The target was a DUF6894 domain-containing protein from an unclassified Mesorhizobium.

Target sequence: MNRYFFDVYNSDGQVLDDDGQFFESRDRARAEALRILHDIARDEMPDRDLVKLTVKVRSDGGAQMFEASLILTSGWSA

Starting minibinder: SSLRLPFKFEGGNLYVLAKSDDGKYSSLEIALKFDDDFKLSEEAFDILEEIVKDFKFDSSNPENAKEFTRSELIGLTPEELKEKFEKQ

Modelled complex:
């Protein structure tokens, strides 16, 4: 079990994770980052024409080990 | 095995790309940026499929993307991914 931190970035700003979560492997932490992207994108979709999100995973000690981003683009701009 | 996702590998990153003609959003891009020890896991692939399906994107094939199943990509290193996407 190791602790990982999930920093979230969107077009309004950032939320740095001060608490962290424990996972059995780096793969489990990477999967959690993708779940976080999914959840936040679902929350932003009703209110935005462009959804642009990034989750950065830091290991204990502060080194970044994974980054995932998601972009949803509207085709209707008239 | 019947579900294929369109992928692109570029600049050391793996991308999932999808398009839709019916809905608010016309395109989706998910970019995965890794350390050297990255390997795409089964759990990560499941979540990628859930995102594509949940946002109602069909697995359309955008230009410059190649379709793969999970068995074709799971466990590959970044170097193996680069080789798999290189070709002409």

All of the structures and binding outcomes described here were predicted by computation, and none was measured.

The first variant paired K24R with L32N, and it was a far poorer predicted binder than its parent, the running best design. The binder's K24, in a loop, had hydrogen-bonded to the backbone of target M45 and R48, whereas the arginine only rested against target S74. L32, on the binder's third strand, had lain against target F66, which the polar asparagine merely grazed. The pairing between this strand and the target's also slipped: binder S26 and S27 lost their backbone bonds to target T73, and E29 gained one to target S69. Losing a hydrophobic anchor could explain the slip, although the two substitutions were not separated here.

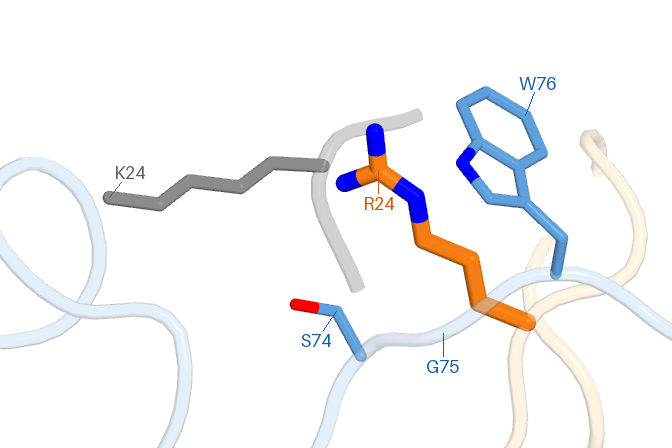
K24R near target S74, G75 and W76, with the old binder laid onto the new pose, the old side chain gray, the new one orange and target residues blue. Throughout, dashed lines are the polar contacts of just the one model drawn; the text follows the consensus of the predictions, so the two can differ.

Y25N together with L48E was predicted to destabilize the complex severely, and the binder could no longer be placed reliably. In the parent, the loop residue Y25 had nestled among target M45, V51, L72, T73 and S74 while hydrogen-bonding to the backbone of M45 and R48. Binder L48, on the first helix, had touched target L34. Asparagine lacks tyrosine's reach and broad ring, and glutamate brings a charge to a nonpolar contact, so either could have been responsible.

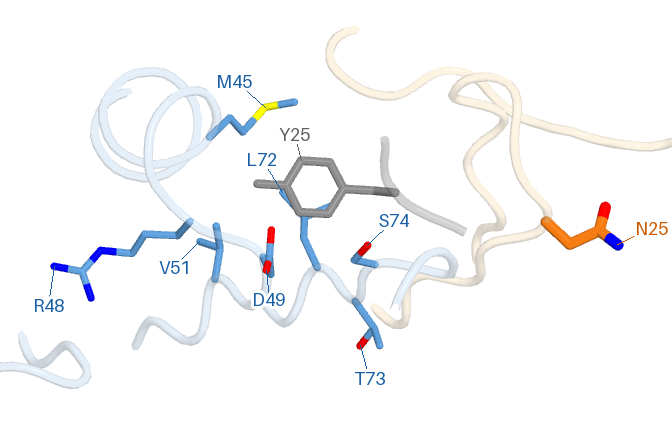
Y25N overlaid on the parent's pose, with target M45, R48, V51, L72, T73 and S74.

With D37Q, the modelled interaction was essentially unchanged. This binder loop aspartate had formed salt bridges with target R26 and R30, and the neutral glutamine made no lasting contact. The bridges therefore seemed dispensable, perhaps because charge pairs near solvent gain little over being hydrated. D37 was retained.

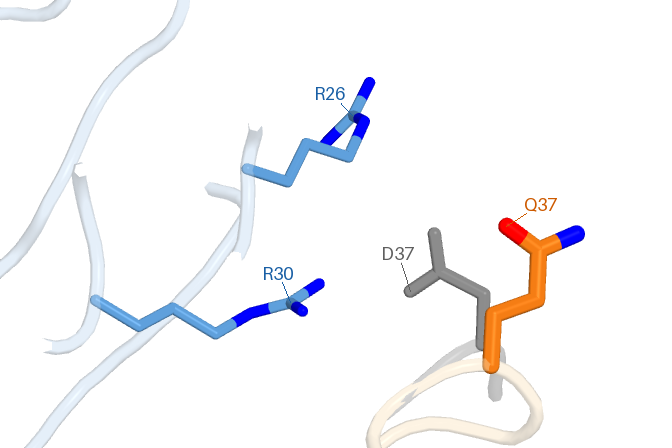
D37Q beside target R26 and R30.

I30L ranked lower than the parent. Both side chains reached from the binder's third strand to target L70, but the surroundings changed. Binder L48 lost touch with target L34, and D54 no longer leaned against target H38, despite new contacts from the strand to target T73 and A68. Isoleucine's β-branched shape suits a strand, and moving the branch outward may have disturbed the seating of the neighboring helix.

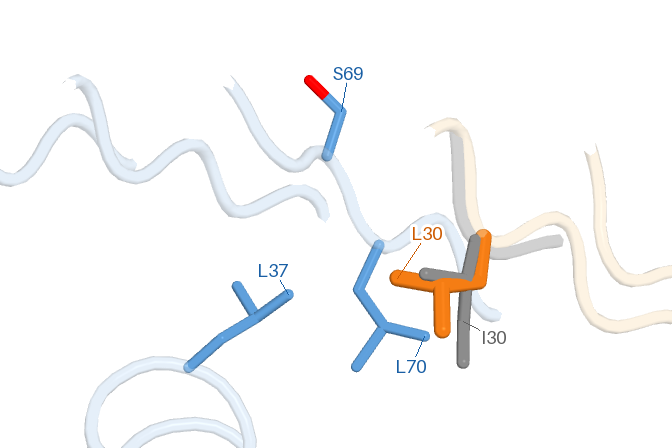
I30L with target L37, S69 and L70.

Combining K33R and L48R made the modelled interaction much weaker and left the binding mode uncertain. K33, on the binder's third strand, had paired its backbone with target E67 and lain along that residue. Arginine preserves the charge at that position, but at 48 it replaced the hydrophobic partner of target L34. As the second failed pair to put a charge there, this cast suspicion on position 48 without isolating it.

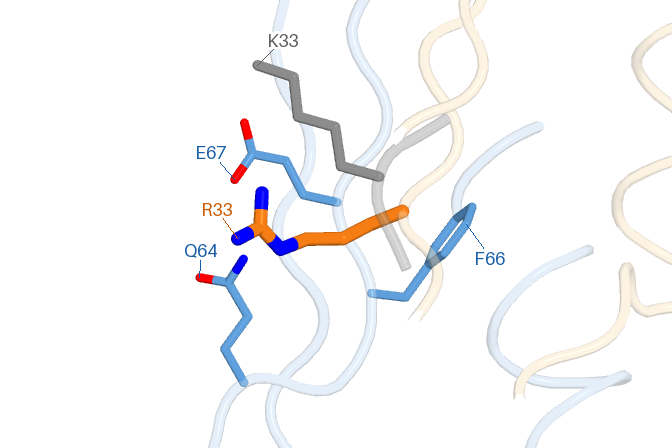
K33R overlaid on the parent's pose, near target Q64, F66 and E67.

K24R was next combined with D35G, and the variant ranked level with the parent. This time the binder's R24 kept the hydrogen bonds to the backbone of target M45 and R48, touched P46 and formed a salt bridge with D49. Glycine at binder loop position 35 gave up a salt bridge to target R26 and a contact with M65. Unless the effects cancelled, both changes were tolerated, which pointed to L32N as the likelier problem in the first variant. Neither was carried forward.

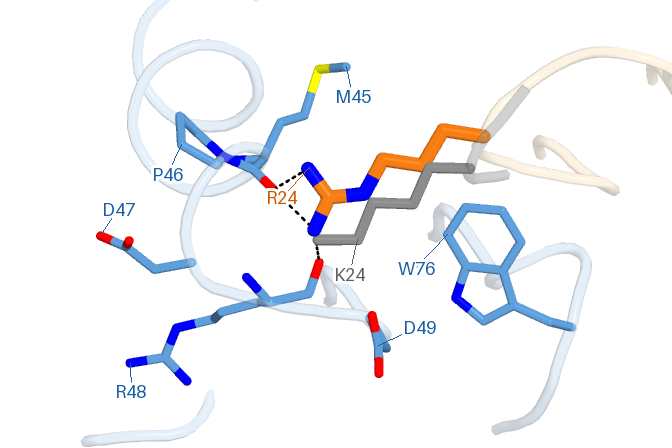
K24R among target M45, P46, D47, R48 and D49.

L32R on its own was a much poorer predicted binder. The leucine's contact with target F66 disappeared, the arginine found no stable partner, and the binder shifted. Binder S27 now paired with target I71 and E29 with target S69, while the K24–Y25 loop lost contacts with target S74 and M45. The resemblance to the slip seen in the L32N variant suggested that a hydrophobic side chain against F66 helps hold the strands in register.

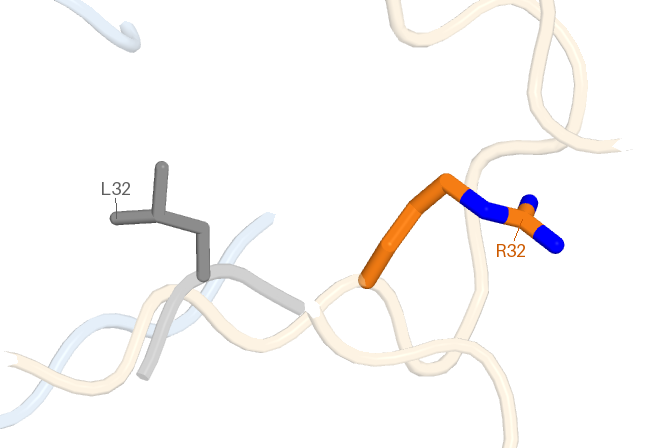
L32R with the old binder laid onto the new pose and no target residue near enough to draw.

The single substitution L48K was predicted to destabilize the complex greatly. No dependable placement of the binder emerged once the leucine facing target L34 became a lysine. This part of the target helix is largely nonpolar, and burying a charge against it would probably be costly. The result also showed that a change at 48 could have been enough to sink the earlier L48E and L48R pairs, leaving the effects of Y25N and K33R unknown.

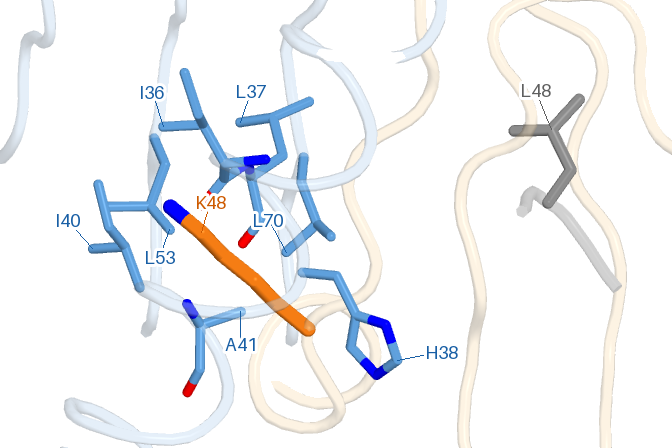
L48K overlaid on the parent's pose, with target L37, H38, A41, L53 and L70.

E29Q left predicted binding about where it was. This residue on the binder's third strand paired with target I71 through its backbone, and glutamine did the same, while binder S27 picked up a hydrogen bond to target T73. The charge evidently mattered little, and the parent stayed as it was.

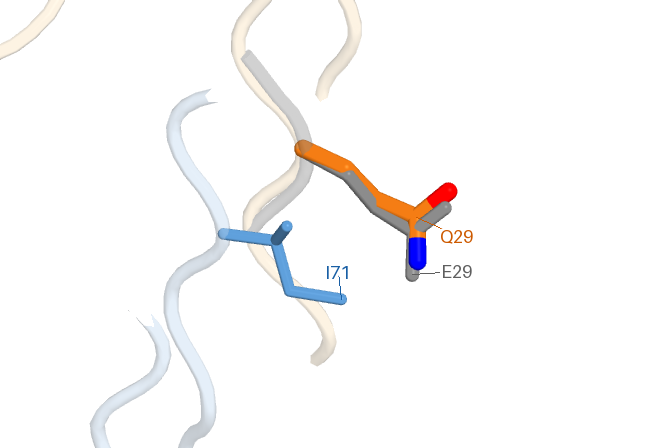
E29Q next to target I71.

A variant carrying L48H and I51H ranked far lower, with no well-defined bound position. The two residues lie a turn apart on the binder's first helix and had contacted target L34 and H38, respectively. Polar, rigid imidazoles were presumably poor replacements for this aliphatic surface. The outcome fitted the other substitutions at 48, but it could not show what I51H would do alone.

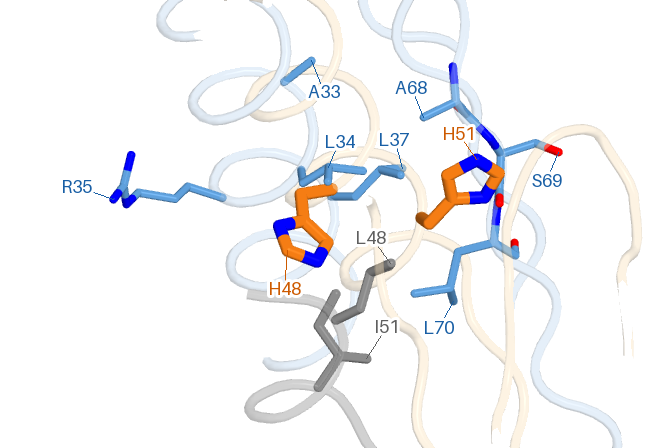
I51H and L48H overlaid on the parent's pose, with target L34, R35, L37, A68 and L70.

With D54H, the modelled interaction got stronger, and this variant became the parent. The aspartate, farther along the binder's first helix, had hydrogen-bonded to target H38 and formed a salt bridge with target R42. Histidine gave up both and instead lay against R42, as a flat ring can against an arginine. Elsewhere, binder L32 gained a contact with target A68, and binder E50 took over from E43 as the salt-bridge partner of target R35. The benefit may have come from a small resettling of the interface as much as from the ring itself.

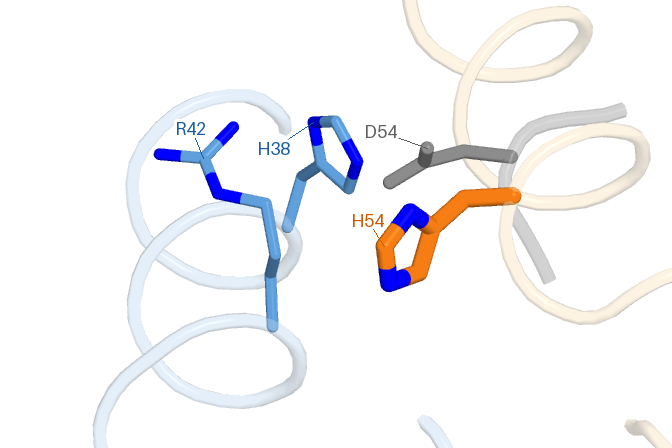
D54H beside target H38 and R42.

L28T made the design a far poorer predicted binder. From the binder's third strand, leucine had spanned target L70 and L72, but threonine reached only L72. Binder F55 gained a contact with L70, while F57 lost its hold on L72. Although threonine is comfortable in a strand, it was probably too short and too polar to fill this hydrophobic cluster.

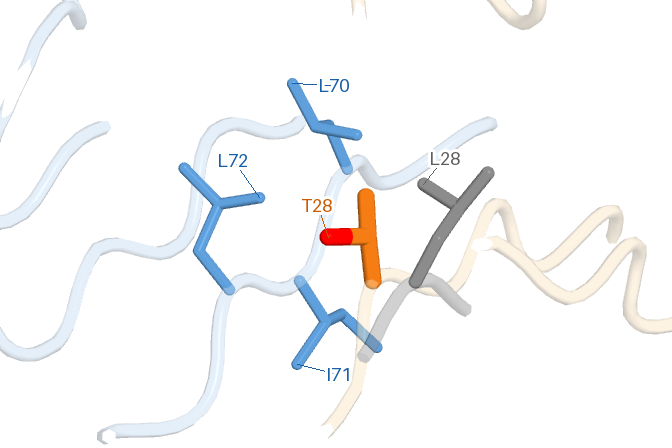
L28T with target L70, I71 and L72.

T69K and T77S, made together, were predicted to stabilize the complex, and both were carried forward. These binder loop positions had no persistent contact with the target before or after substitution. The contacts therefore did not explain the gain, and neither change could be credited separately.

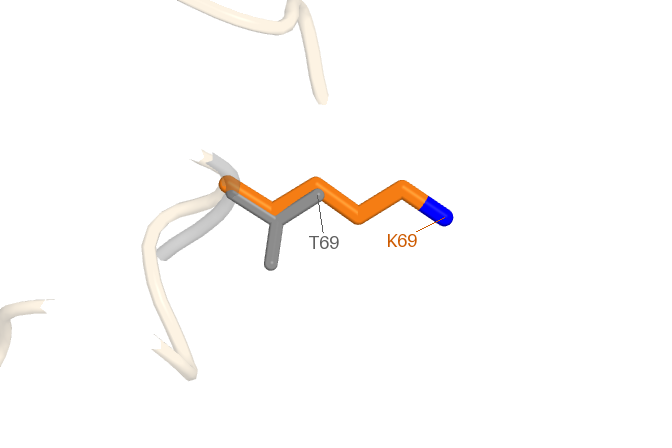
T69K, with no target residue close enough to be drawn.

The reversion H54D, accompanied by S59P, ranked lower than the new parent. The binder's aspartate recovered its hydrogen bond to target H38 and its salt bridge with R42, while loop position 59 stayed clear of the target as either residue. Binder L32 lost its contact with target A68, K33 its salt bridge with target E67, and K39 its backbone bond to target D27. This agreed with the earlier preference for histidine at 54, though the proline may also have contributed.

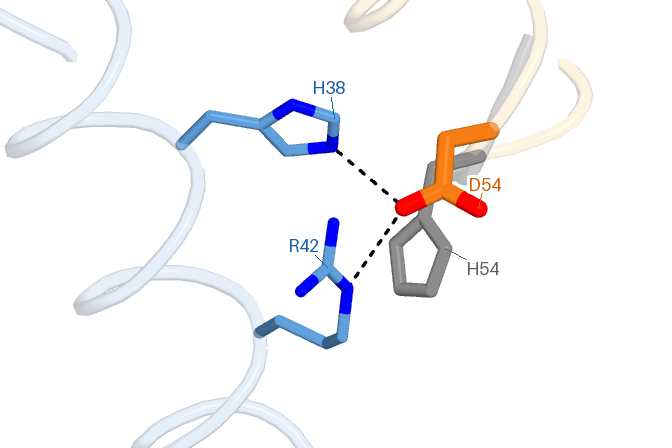
H54D beside target H38 and R42.

F57L made no appreciable difference to predicted binding and was not kept. The phenylalanine, in the loop following the binder's first helix, had rested on target L72, which the smaller leucine only brushed. Binder Y25 lost contacts with target R48 and V51, while K24 gained a backbone bond to target G75. The ring at 57 appeared less important than L28, which met the same target leucine.

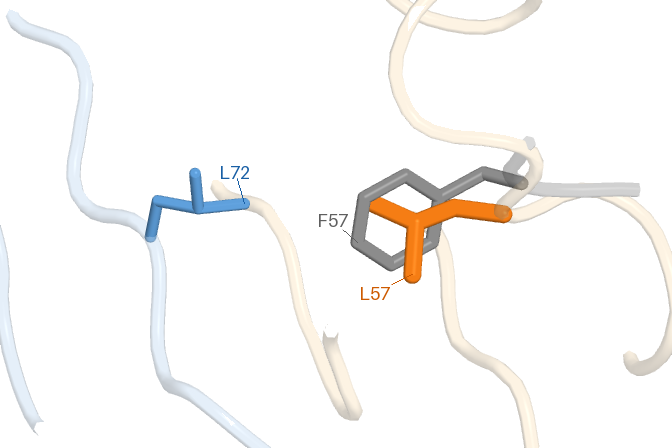
F57L next to target L72.

After E43W, the modelled interaction was much weaker, and the binder had no trustworthy docked position. The glutamate, early in the binder's first helix, had formed a salt bridge with target R28 and sat against A31. Tryptophan removed a charge suited to this arginine-rich surface and added considerable bulk, and either could have prevented the helix from seating.

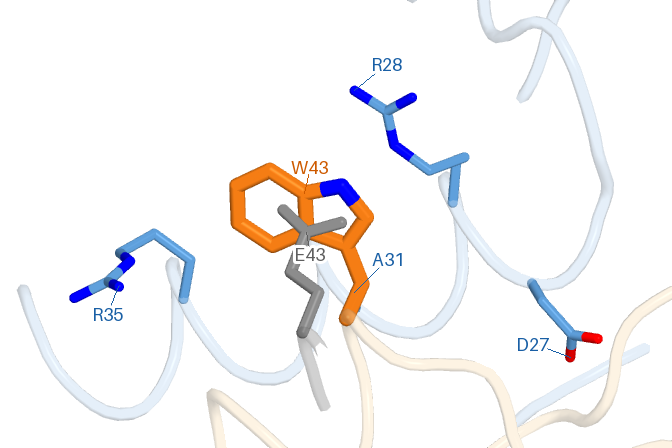
E43W overlaid on the parent's pose, with target D27, R28, A31 and R35.

E29Y combined with S41Y ranked far lower and likewise gave no convincing arrangement of the complex. Binder E29 had paired with and lain against target I71, while S41, in the loop before the first helix, had only skimmed target A31. A tyrosine at 41 might have crowded the target helix. However, tolerance of glutamine at 29 did not guarantee room for a ring there, so the cause remained open.

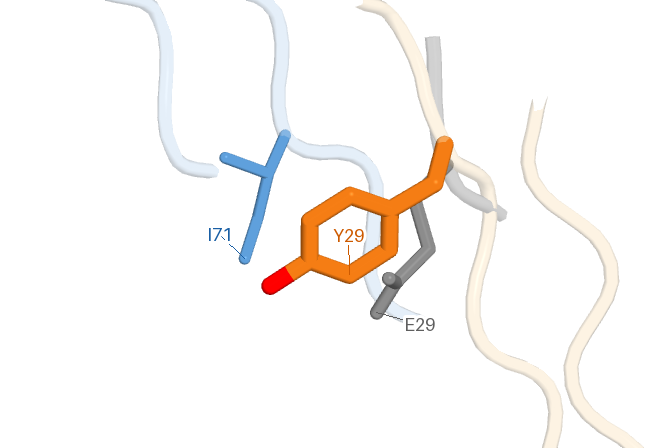
E29Y next to target I71.

L73I was neutral for predicted binding. Neither side chain at this binder loop position engaged the target, and the only contact lost was the backbone bond from binder K39 to target D27. The leucine was retained.

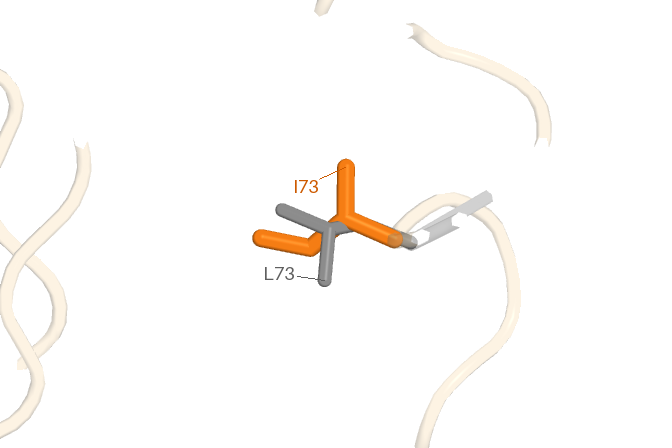
L73I, with no target residue near enough to draw.

The best design overall carried D54H, T69K and T77S. It ranked far higher than the starting minibinder, and its interface was predicted with confidence.

Final sequence: SSLRLPFKFEGGNLYVLAKSDDGKYSSLEIALKFDDDFKLSEEAFDILEEIVKHFKFDSSNPENAKEFKRSELIGLSPEELKEKFEKQ

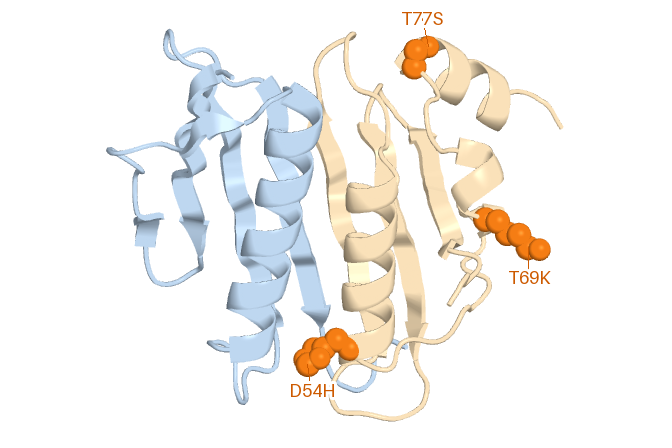
The whole final complex, with the target pale blue, the binder pale orange and the side chains that differ from the start as orange spheres.

Taken together, the predictions favored a binder that pairs one strand, residues 26–33, with target E67–T73 and lays a helix along the target helix bearing L34 and H38. The clearest requirements were hydrophobic side chains at three binder positions: L28 against target L70 and L72, L32 against F66, and L48 against L34. Between the two strand leucines, isoleucine was preferred to leucine at 30. Binder Y25, I51 and F55 added further packing, but their individual importance was not established.

Around this core, the predictions favored histidine over aspartate at binder position 54, facing target R42, and glutamate over tryptophan at 43, near target R28 and A31. The salt bridges from binder D35 and D37, the charge at 29 and the ring at 57 looked negotiable, while K69 and S77 helped as a pair for reasons the interface did not reveal. The changes to avoid, on these predictions, were polar or charged residues at 28, 32 or 48, and possibly large rings near target A31.